Client: The target is 5-carboxymethyl-2-hydroxymuconate isomerase from Rhodobacterales: MPHAELKYSADLNIDAPAVLRGIEQLILRHDGGAGACKGRAYPAAAFHHTHCLLTLSMLTKPHRDHAFTQALLADLRAELGRHLNQRCALSVGIQYSDDAYWTGEHIPDA

The starting antibody Fv, numbered sequentially along each chain, is: VH: EVQLQQSGAELVKPGASVKLSCTASGFTSGPVYIHWVKQRPEKGLEWIGRIFLLNRDTKYDPKFQDKATITADTSSNTAYLQLSSLTSEDTAVYYCAGRAAGYSLYWGQGTTLTVSS VL: DIQMTQSPASLSASVGETVTITCRASGNIKDLLAWYQQKQGKSPQLLVYNADELADGVPSRFSGSGSGTQYSLKINSLQPEDFGSYYCQHELSNPWTFGGGTKLEIK

Co-folded model of the target and the binder:
């Protein structure tokens, strides 16, 4: 299951829910078998340089090769750009998880 | 300026093969995909397949897998659609459409293929 | 493969009317649905992506909606330039199939 972490300096005005939805849609467009992307945003009250950093975490899979990764990075950068109306440093990274990672649905006891 | 320039109209006989071309220019936002779309008036738009120019990876609609072969020359940013064993069912306008990053799909002008005795 | 069933196949309406075109997918396409307009003799043009997002330059009288397997394109206050054909397309998985199209004729 993918995870998105959007970290940005608090001087940026970002519609974080819209960005996170757009990130999920782009992952699905590149990989229709991807699960829901859990996204979260972190406006940083203390920061150095005006910036936006997106880190996407995904499982390693054979089809998530170099070509897949470059295409997804390009789309993620463009998606962030259409939501950023202020000059800033922008960084996008994809991290692939191995078998030291568990994910699932938590169902509370009644 | 993003442009997709397609090769000219073709008139071919049944049973022959044809190779259509689509040259992309002006894409600067990332790696480029080229899609091929068939349009006959009575059938609307049909997605044939696409090629990723970075690594020439292709995907096809299964209906076209034995009819169409998509290739590319990445040094010239040109994609090709080869259609084999032509019949009257292949008479159509063929579009290429390209994108890099974002949702914008840039369409070529179309190539008319007529298959006639 | 996901099949797209579009209705109606043709539609006549007057300037100023509101029309709705629908697409049904044979499986959940998770809002990865685009709408295209094609005017006679022209290439298709993107109207809507991700089911409900307007492409740049598209008038606000167009709107997309839906989820899962059911999607709609609505055109409020039809204008003469809205004449043409409309196609839905899913983008979830290969093949990226189109609906059969709707020919919109202005009375």

Consultant: Every structure and binding effect here is computed rather than measured.

Client: What's the likely effect of VH p.Gly102Ala with VL p.Lys30Arg?

Consultant: Likely a loss in binding, so the starting design remains our reference. VH Gly102 loses its backbone hydrogen bond to target Asp75, and VH Arg99 its salt bridge to that aspartate. VL Arg30 keeps lysine's contact with target Leu28 but trades a hydrogen bond to Gln25 for one to Ala34's backbone. Either mutation could be responsible.

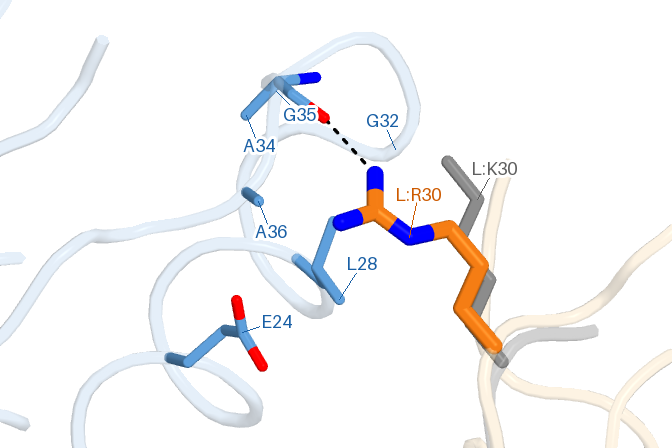
VL p.Lys30Arg near target Leu28 and Ala34, with the old side chain gray, the new one orange and target residues blue. Each close-up shows one of several predicted models, with close polar atoms joined by dashes; some don't hold up in repeat predictions, and the text doesn't count them.

Client: If VL p.Lys30Ser goes in, is the complex more or less stable?

Consultant: Much less stable, by prediction. VL Lys30 lies against target Leu28 and has a backbone hydrogen bond with Gln25, whereas this mutant has no reliably modelled binding position. Serine may be too short to cover the leucine.

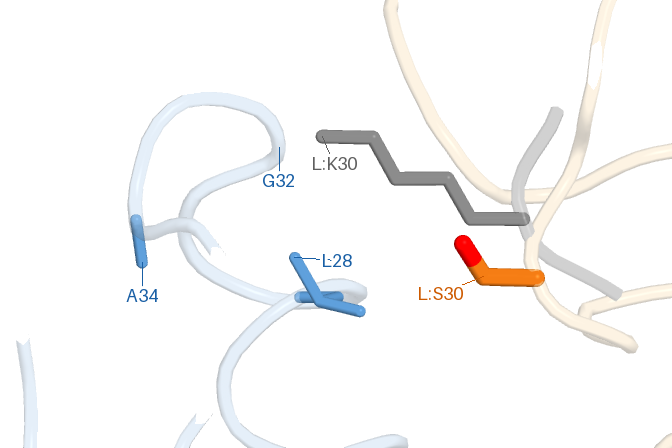
VL p.Lys30Ser with target Leu28, Gly32 and Ala34.

Client: After VH p.Tyr103Lys and VL p.Leu32Tyr, does the binder attach better?

Consultant: No, it is predicted to attach far less well. In the reference, VH Tyr103 rests on target Leu26 and Arg29, and VL Leu32 on target Leu28 and Arg29. The mutant cannot be placed with confidence. Lysine might repel the arginine, or tyrosine might crowd the helix, but their effects are not separated.

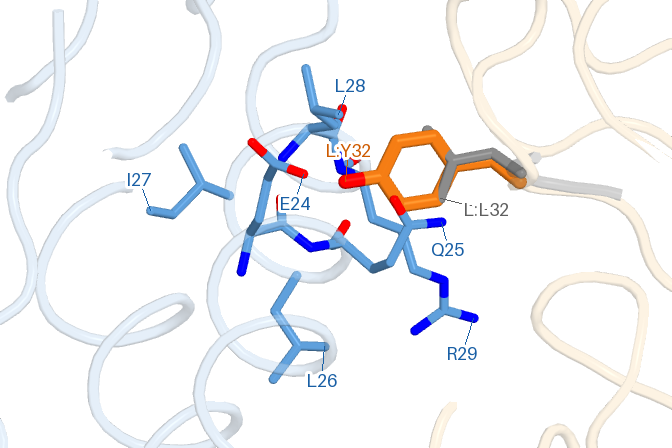
VL p.Leu32Tyr laid onto the reference pose, beside target Gln25, Leu28 and Arg29.

Client: Is binding enhanced by VL p.Tyr49Phe with VL p.Ser93Phe?

Consultant: Yes, predicted binding is enhanced, and this mutant becomes the reference. At VL framework position 49, tyrosine only grazes target Arg82, while phenylalanine settles against it. VL Phe93 covers target Gly32, where serine has no lasting contact. VH Gly102 also gains a backbone hydrogen bond to target Arg29. Flat rings plausibly suit both an arginine and the exposed backbone of a glycine, though neither mutation can be credited alone.

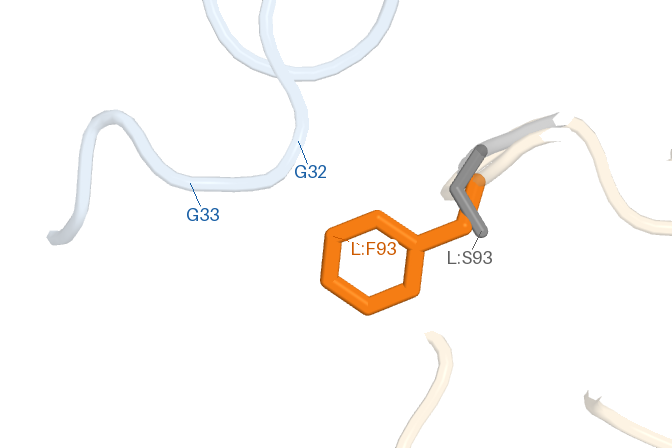
VL p.Ser93Phe with target Gly32 and Gly33.

Client: What's the likely effect of VH p.Leu54Phe?

Consultant: Likely a loss in binding. This CDR-H2 leucine touches target Ala67, and phenylalanine keeps that contact while adding His66. The contacts don't explain the loss, but they show that touching more of the target need not help.

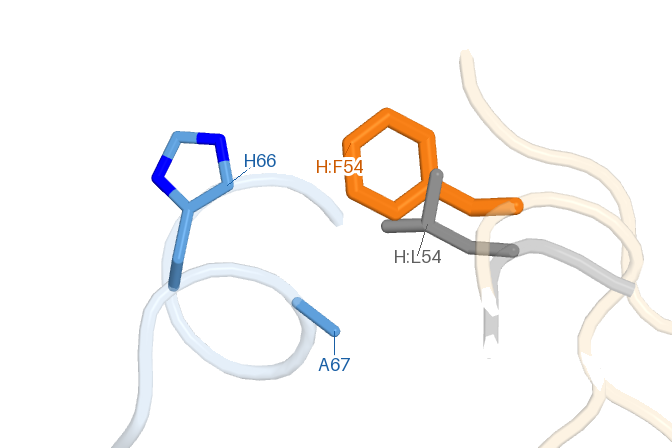
VH p.Leu54Phe with target His66 and Ala67.

Client: With VH p.Phe52Leu, is the complex more or less stable?

Consultant: More stable in the prediction, so the mutation joins the reference. In CDR-H2, phenylalanine meets target Ala67 and Ala71, and leucine only Ala67. However, VH Tyr33 now reaches target His30, VL Leu32 target Gln25, and VL Leu92 target Leu28. A smaller hydrophobic side chain may let both chains sit closer.

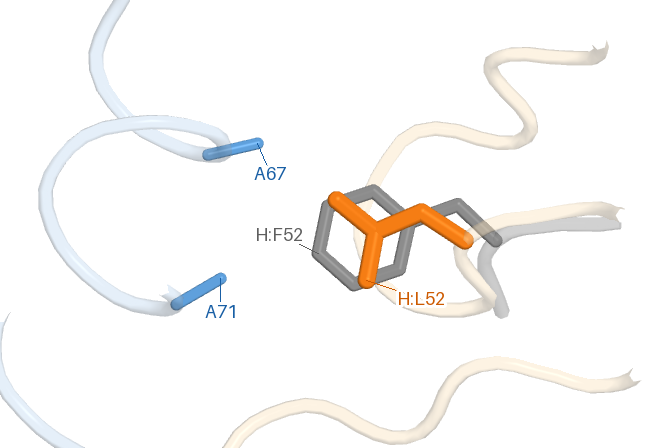
VH p.Phe52Leu with target Ala67 and Ala71.

Client: Does the binder attach better after VH p.Tyr103Gln?

Consultant: No, it is expected to attach far less well. The CDR-H3 tyrosine leans on target Leu26 and Arg29, while glutamine finds no stable partner. VL Asn50 gains a hydrogen bond to target Arg29, but VL Trp96 leaves that arginine and VL Leu92 leaves target Leu28. This site seems to need a broad ring that a flexible amide cannot replace.

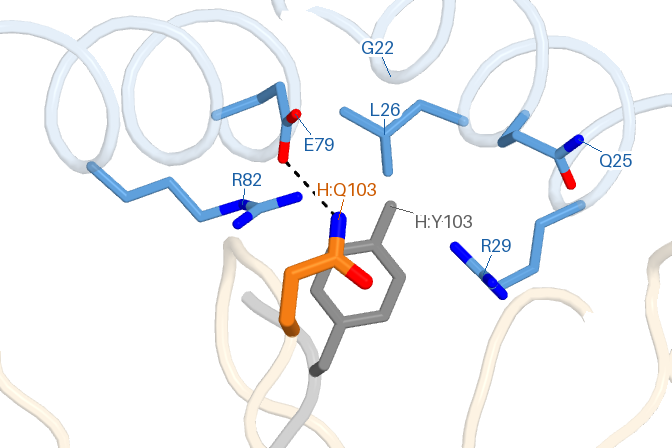
VH p.Tyr103Gln with target Leu26, Arg29 and Glu79.

Client: Is binding enhanced by VH p.Gly30Asn?

Consultant: No, computed binding is diminished. Both residues only brush target Ala74 from CDR-H1, so the contacts offer no explanation. Glycine may permit a loop shape that asparagine disturbs.

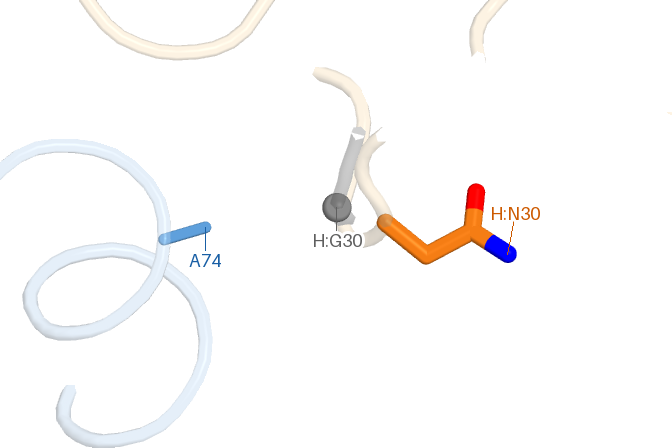
VH p.Gly30Asn with target Ala74.

Client: What's the likely effect of VL p.Glu53Val?

Consultant: Likely no real change, and the reference keeps glutamate. Its salt bridges from CDR-L2 to target Arg21 and Arg82 disappear, with valine scarcely reaching Arg82, while VL Asn50 gains a hydrogen bond to target Gln25. That bond may compensate, or the bridges may contribute little because water competes for the charges.

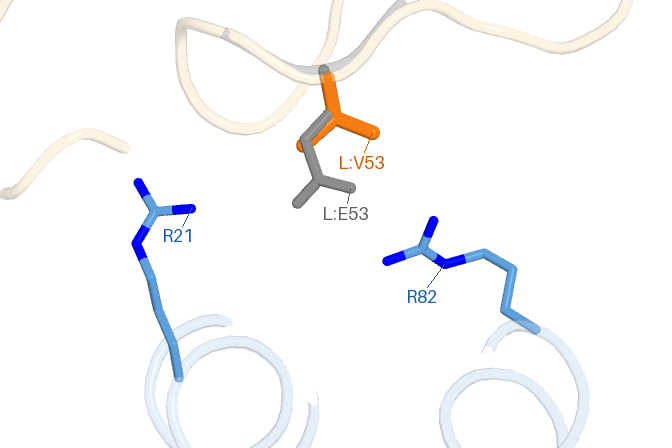
VL p.Glu53Val with target Arg21 and Arg82.

Client: If VH p.Pro31Phe and VL p.Asp52Tyr go in, is the complex more or less stable?

Consultant: Far less stable, as modelled. VH Phe31 meets target Gln70 and Ala71 as proline does, but VH Tyr33 loses target His30 and Ala71, and VH Leu52 loses target Ala67. VL Tyr52 replaces a salt bridge to target Arg21 with a hydrogen bond and packing. Added bulk in CDR-H1, lost charge in CDR-L2, or both could account for the drop.

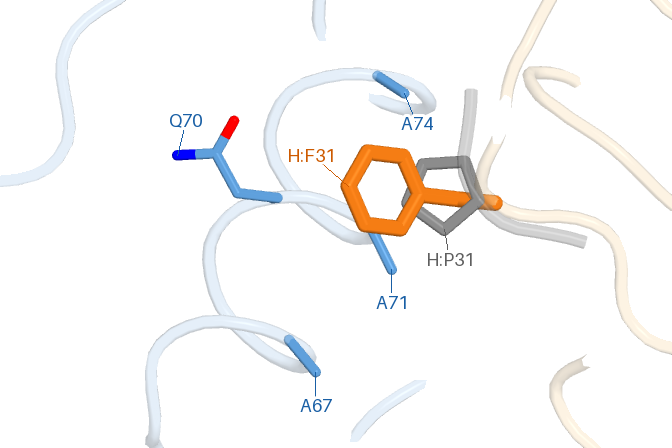
VH p.Pro31Phe with target Ala67, Gln70 and Ala71.

Client: After VH p.Tyr103Trp, does the binder attach better than before?

Consultant: Yes, it is predicted to attach better, making this the new reference. Tryptophan retains target Leu26 and Arg29, extends to Gln25 and Arg82, and hydrogen bonds to Glu79. Its larger ring system and NH donor appear to suit this spot between helices. That seems to outweigh losing the salt bridges from VH Arg99 to target Asp75 and VL Glu91 to target Arg29, along with VH Tyr33's contact with target His30.

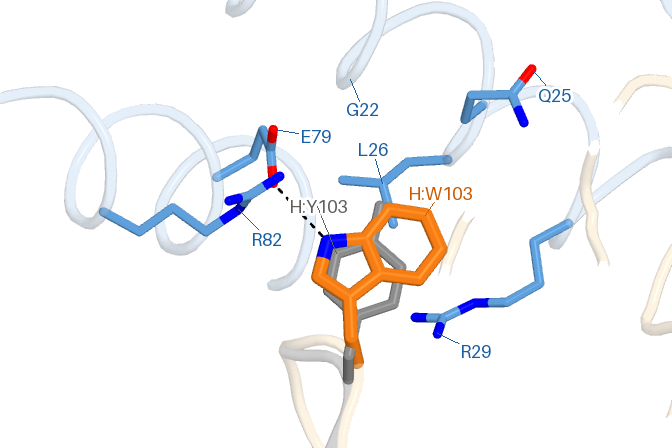
VH p.Tyr103Trp with target Gln25, Leu26, Arg29, Glu79 and Arg82.

Client: Is binding enhanced by VH p.Pro31Arg with VH p.Gly102Thr?

Consultant: No, modelled binding is diminished. VH Arg31 preserves proline's contacts with target Gln70 and Ala71. VH Thr102 keeps the backbone hydrogen bond to target Arg29 and touches Ala78, but loses the bond to Asp75. VH Tyr33 comes off target Ala71, and VH Leu52 and Leu54 off target Ala67. Either larger side chain might be pushing that helix away.

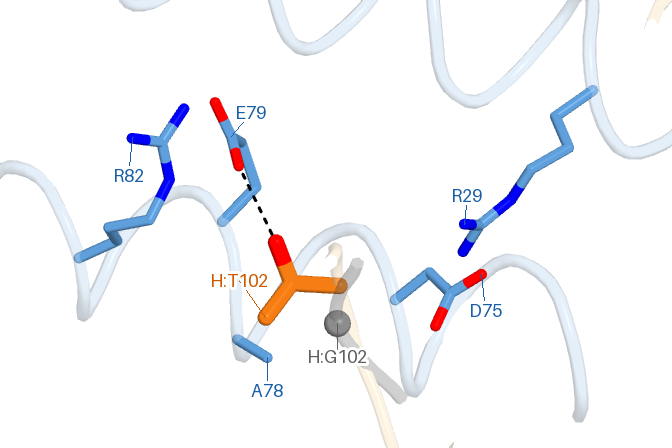
VH p.Gly102Thr with target Arg29, Asp75 and Ala78.

Client: What's the likely effect of VH p.Trp103Tyr with VL p.Glu91Asp?

Consultant: Likely a large loss in binding. Returning to tyrosine gives up target Gln25, Glu79 and Arg82. In CDR-L3, VL Glu91 lies along target Arg29, which the shorter aspartate hardly reaches, and VL Leu92 loses target Leu28 and Gly32. Tyrosine already compares unfavorably with tryptophan, and the size of this drop suggests that aspartate adds a cost.

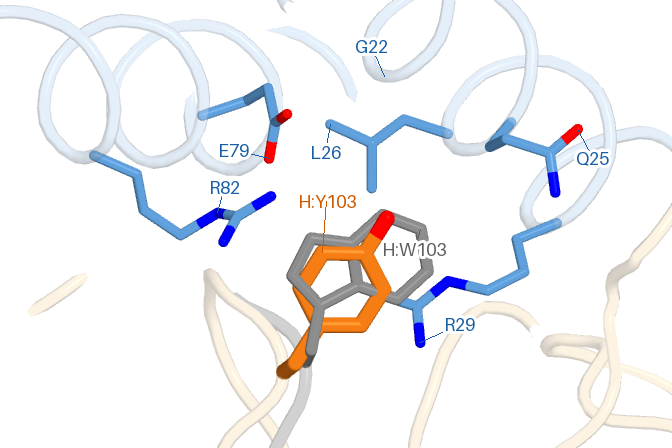
VH p.Trp103Tyr with target Gln25, Leu26, Arg29, Glu79 and Arg82.

Client: With VH p.Ser104Thr, is the complex more or less stable?

Consultant: About equally stable by prediction, so serine stays. Neither side chain holds a contact with the target from this CDR-H3 position, which probably explains why the extra methyl makes little difference.

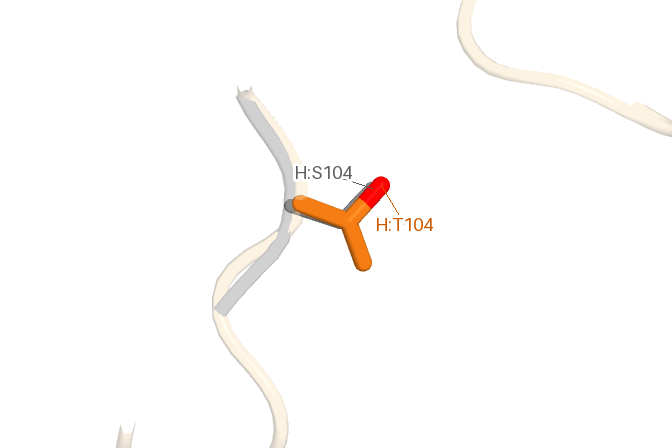
VH p.Ser104Thr, with no target residue close enough to be drawn.

Client: Does the binder attach better after VH p.Ala100Ser?

Consultant: No, it is expected to attach about as before, and alanine stays. This CDR-H3 residue skims target Asp75, while serine skims both Ala74 and Asp75. The added hydroxyl apparently finds no useful partner.

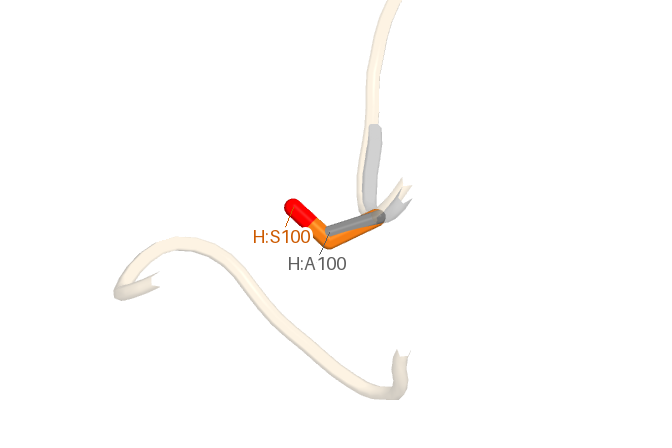
VH p.Ala100Ser, with no target residue near enough to appear.

Client: Is binding enhanced by VH p.Ala101Tyr?

Consultant: No, predicted binding is essentially unaltered, and the reference stands. In CDR-H3, alanine touches target Ala74, while tyrosine spreads across Ala74, Asp75 and Ala78. VL Glu91 regains its salt bridge to target Arg29, but VH Trp103 loses target Arg82. These changes may cancel out.

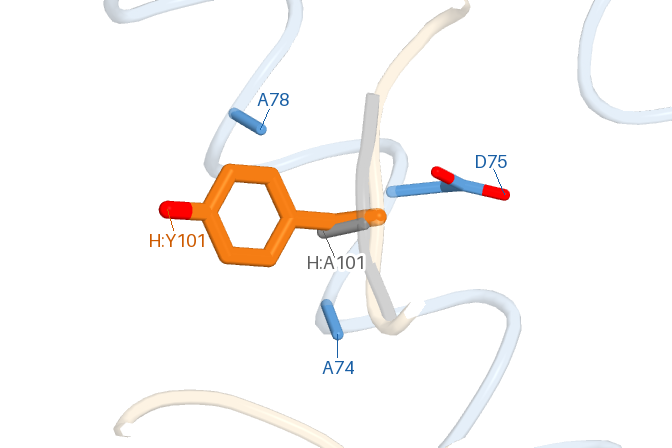
VH p.Ala101Tyr with target Ala74, Asp75 and Ala78.

Client: Which design comes out best overall?

Consultant: The one carrying VH p.Phe52Leu, VH p.Tyr103Trp, VL p.Tyr49Phe and VL p.Ser93Phe. It is predicted to bind far better than the start, with a confidently modelled interface: VH: EVQLQQSGAELVKPGASVKLSCTASGFTSGPVYIHWVKQRPEKGLEWIGRILLLNRDTKYDPKFQDKATITADTSSNTAYLQLSSLTSEDTAVYYCAGRAAGWSLYWGQGTTLTVSS VL: DIQMTQSPASLSASVGETVTITCRASGNIKDLLAWYQQKQGKSPQLLVFNADELADGVPSRFSGSGSGTQYSLKINSLQPEDFGSYYCQHELFNPWTFGGGTKLEIK

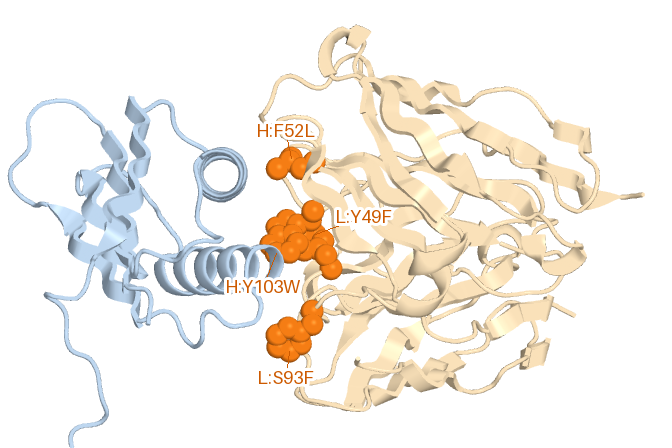
The whole final complex, with the target pale blue, the binder pale orange and side chains that differ from the start as orange spheres.

Client: What does this target want from a binder?

Consultant: The predictions favor a large aromatic at VH 103, with tryptophan the best tried, covering target Gln25, Leu26, Arg29 and Arg82 and hydrogen bonding to Glu79. VL Leu32, Glu91 and Trp96 also surround target Arg29, and VL Lys30 covers target Leu28. Phenylalanines at VL 49 and 93, against target Arg82 and Gly32, are favored as a pair.

Along the target's alanine-rich helix, the predictions favor modest size: leucine over phenylalanine at VH 52 and 54, and glycine at VH 30. The best design also keeps VH Pro31 and VH Gly102, whose backbone bonds to target Arg29 and Asp75. VL Asp31, Asp52 and Glu53 offer negative charge to target Arg21, although the glutamate appears dispensable. VH 100, 101 and 104 tolerate the mutations tried without benefit.

The predictions argue most clearly against glutamine at VH 103 and serine at VL 30. Enlarging VH 31, VH 102 or VL 32, shortening VL Glu91 and removing the charge of VL Asp52 also look unfavorable, though that evidence comes only from paired mutations.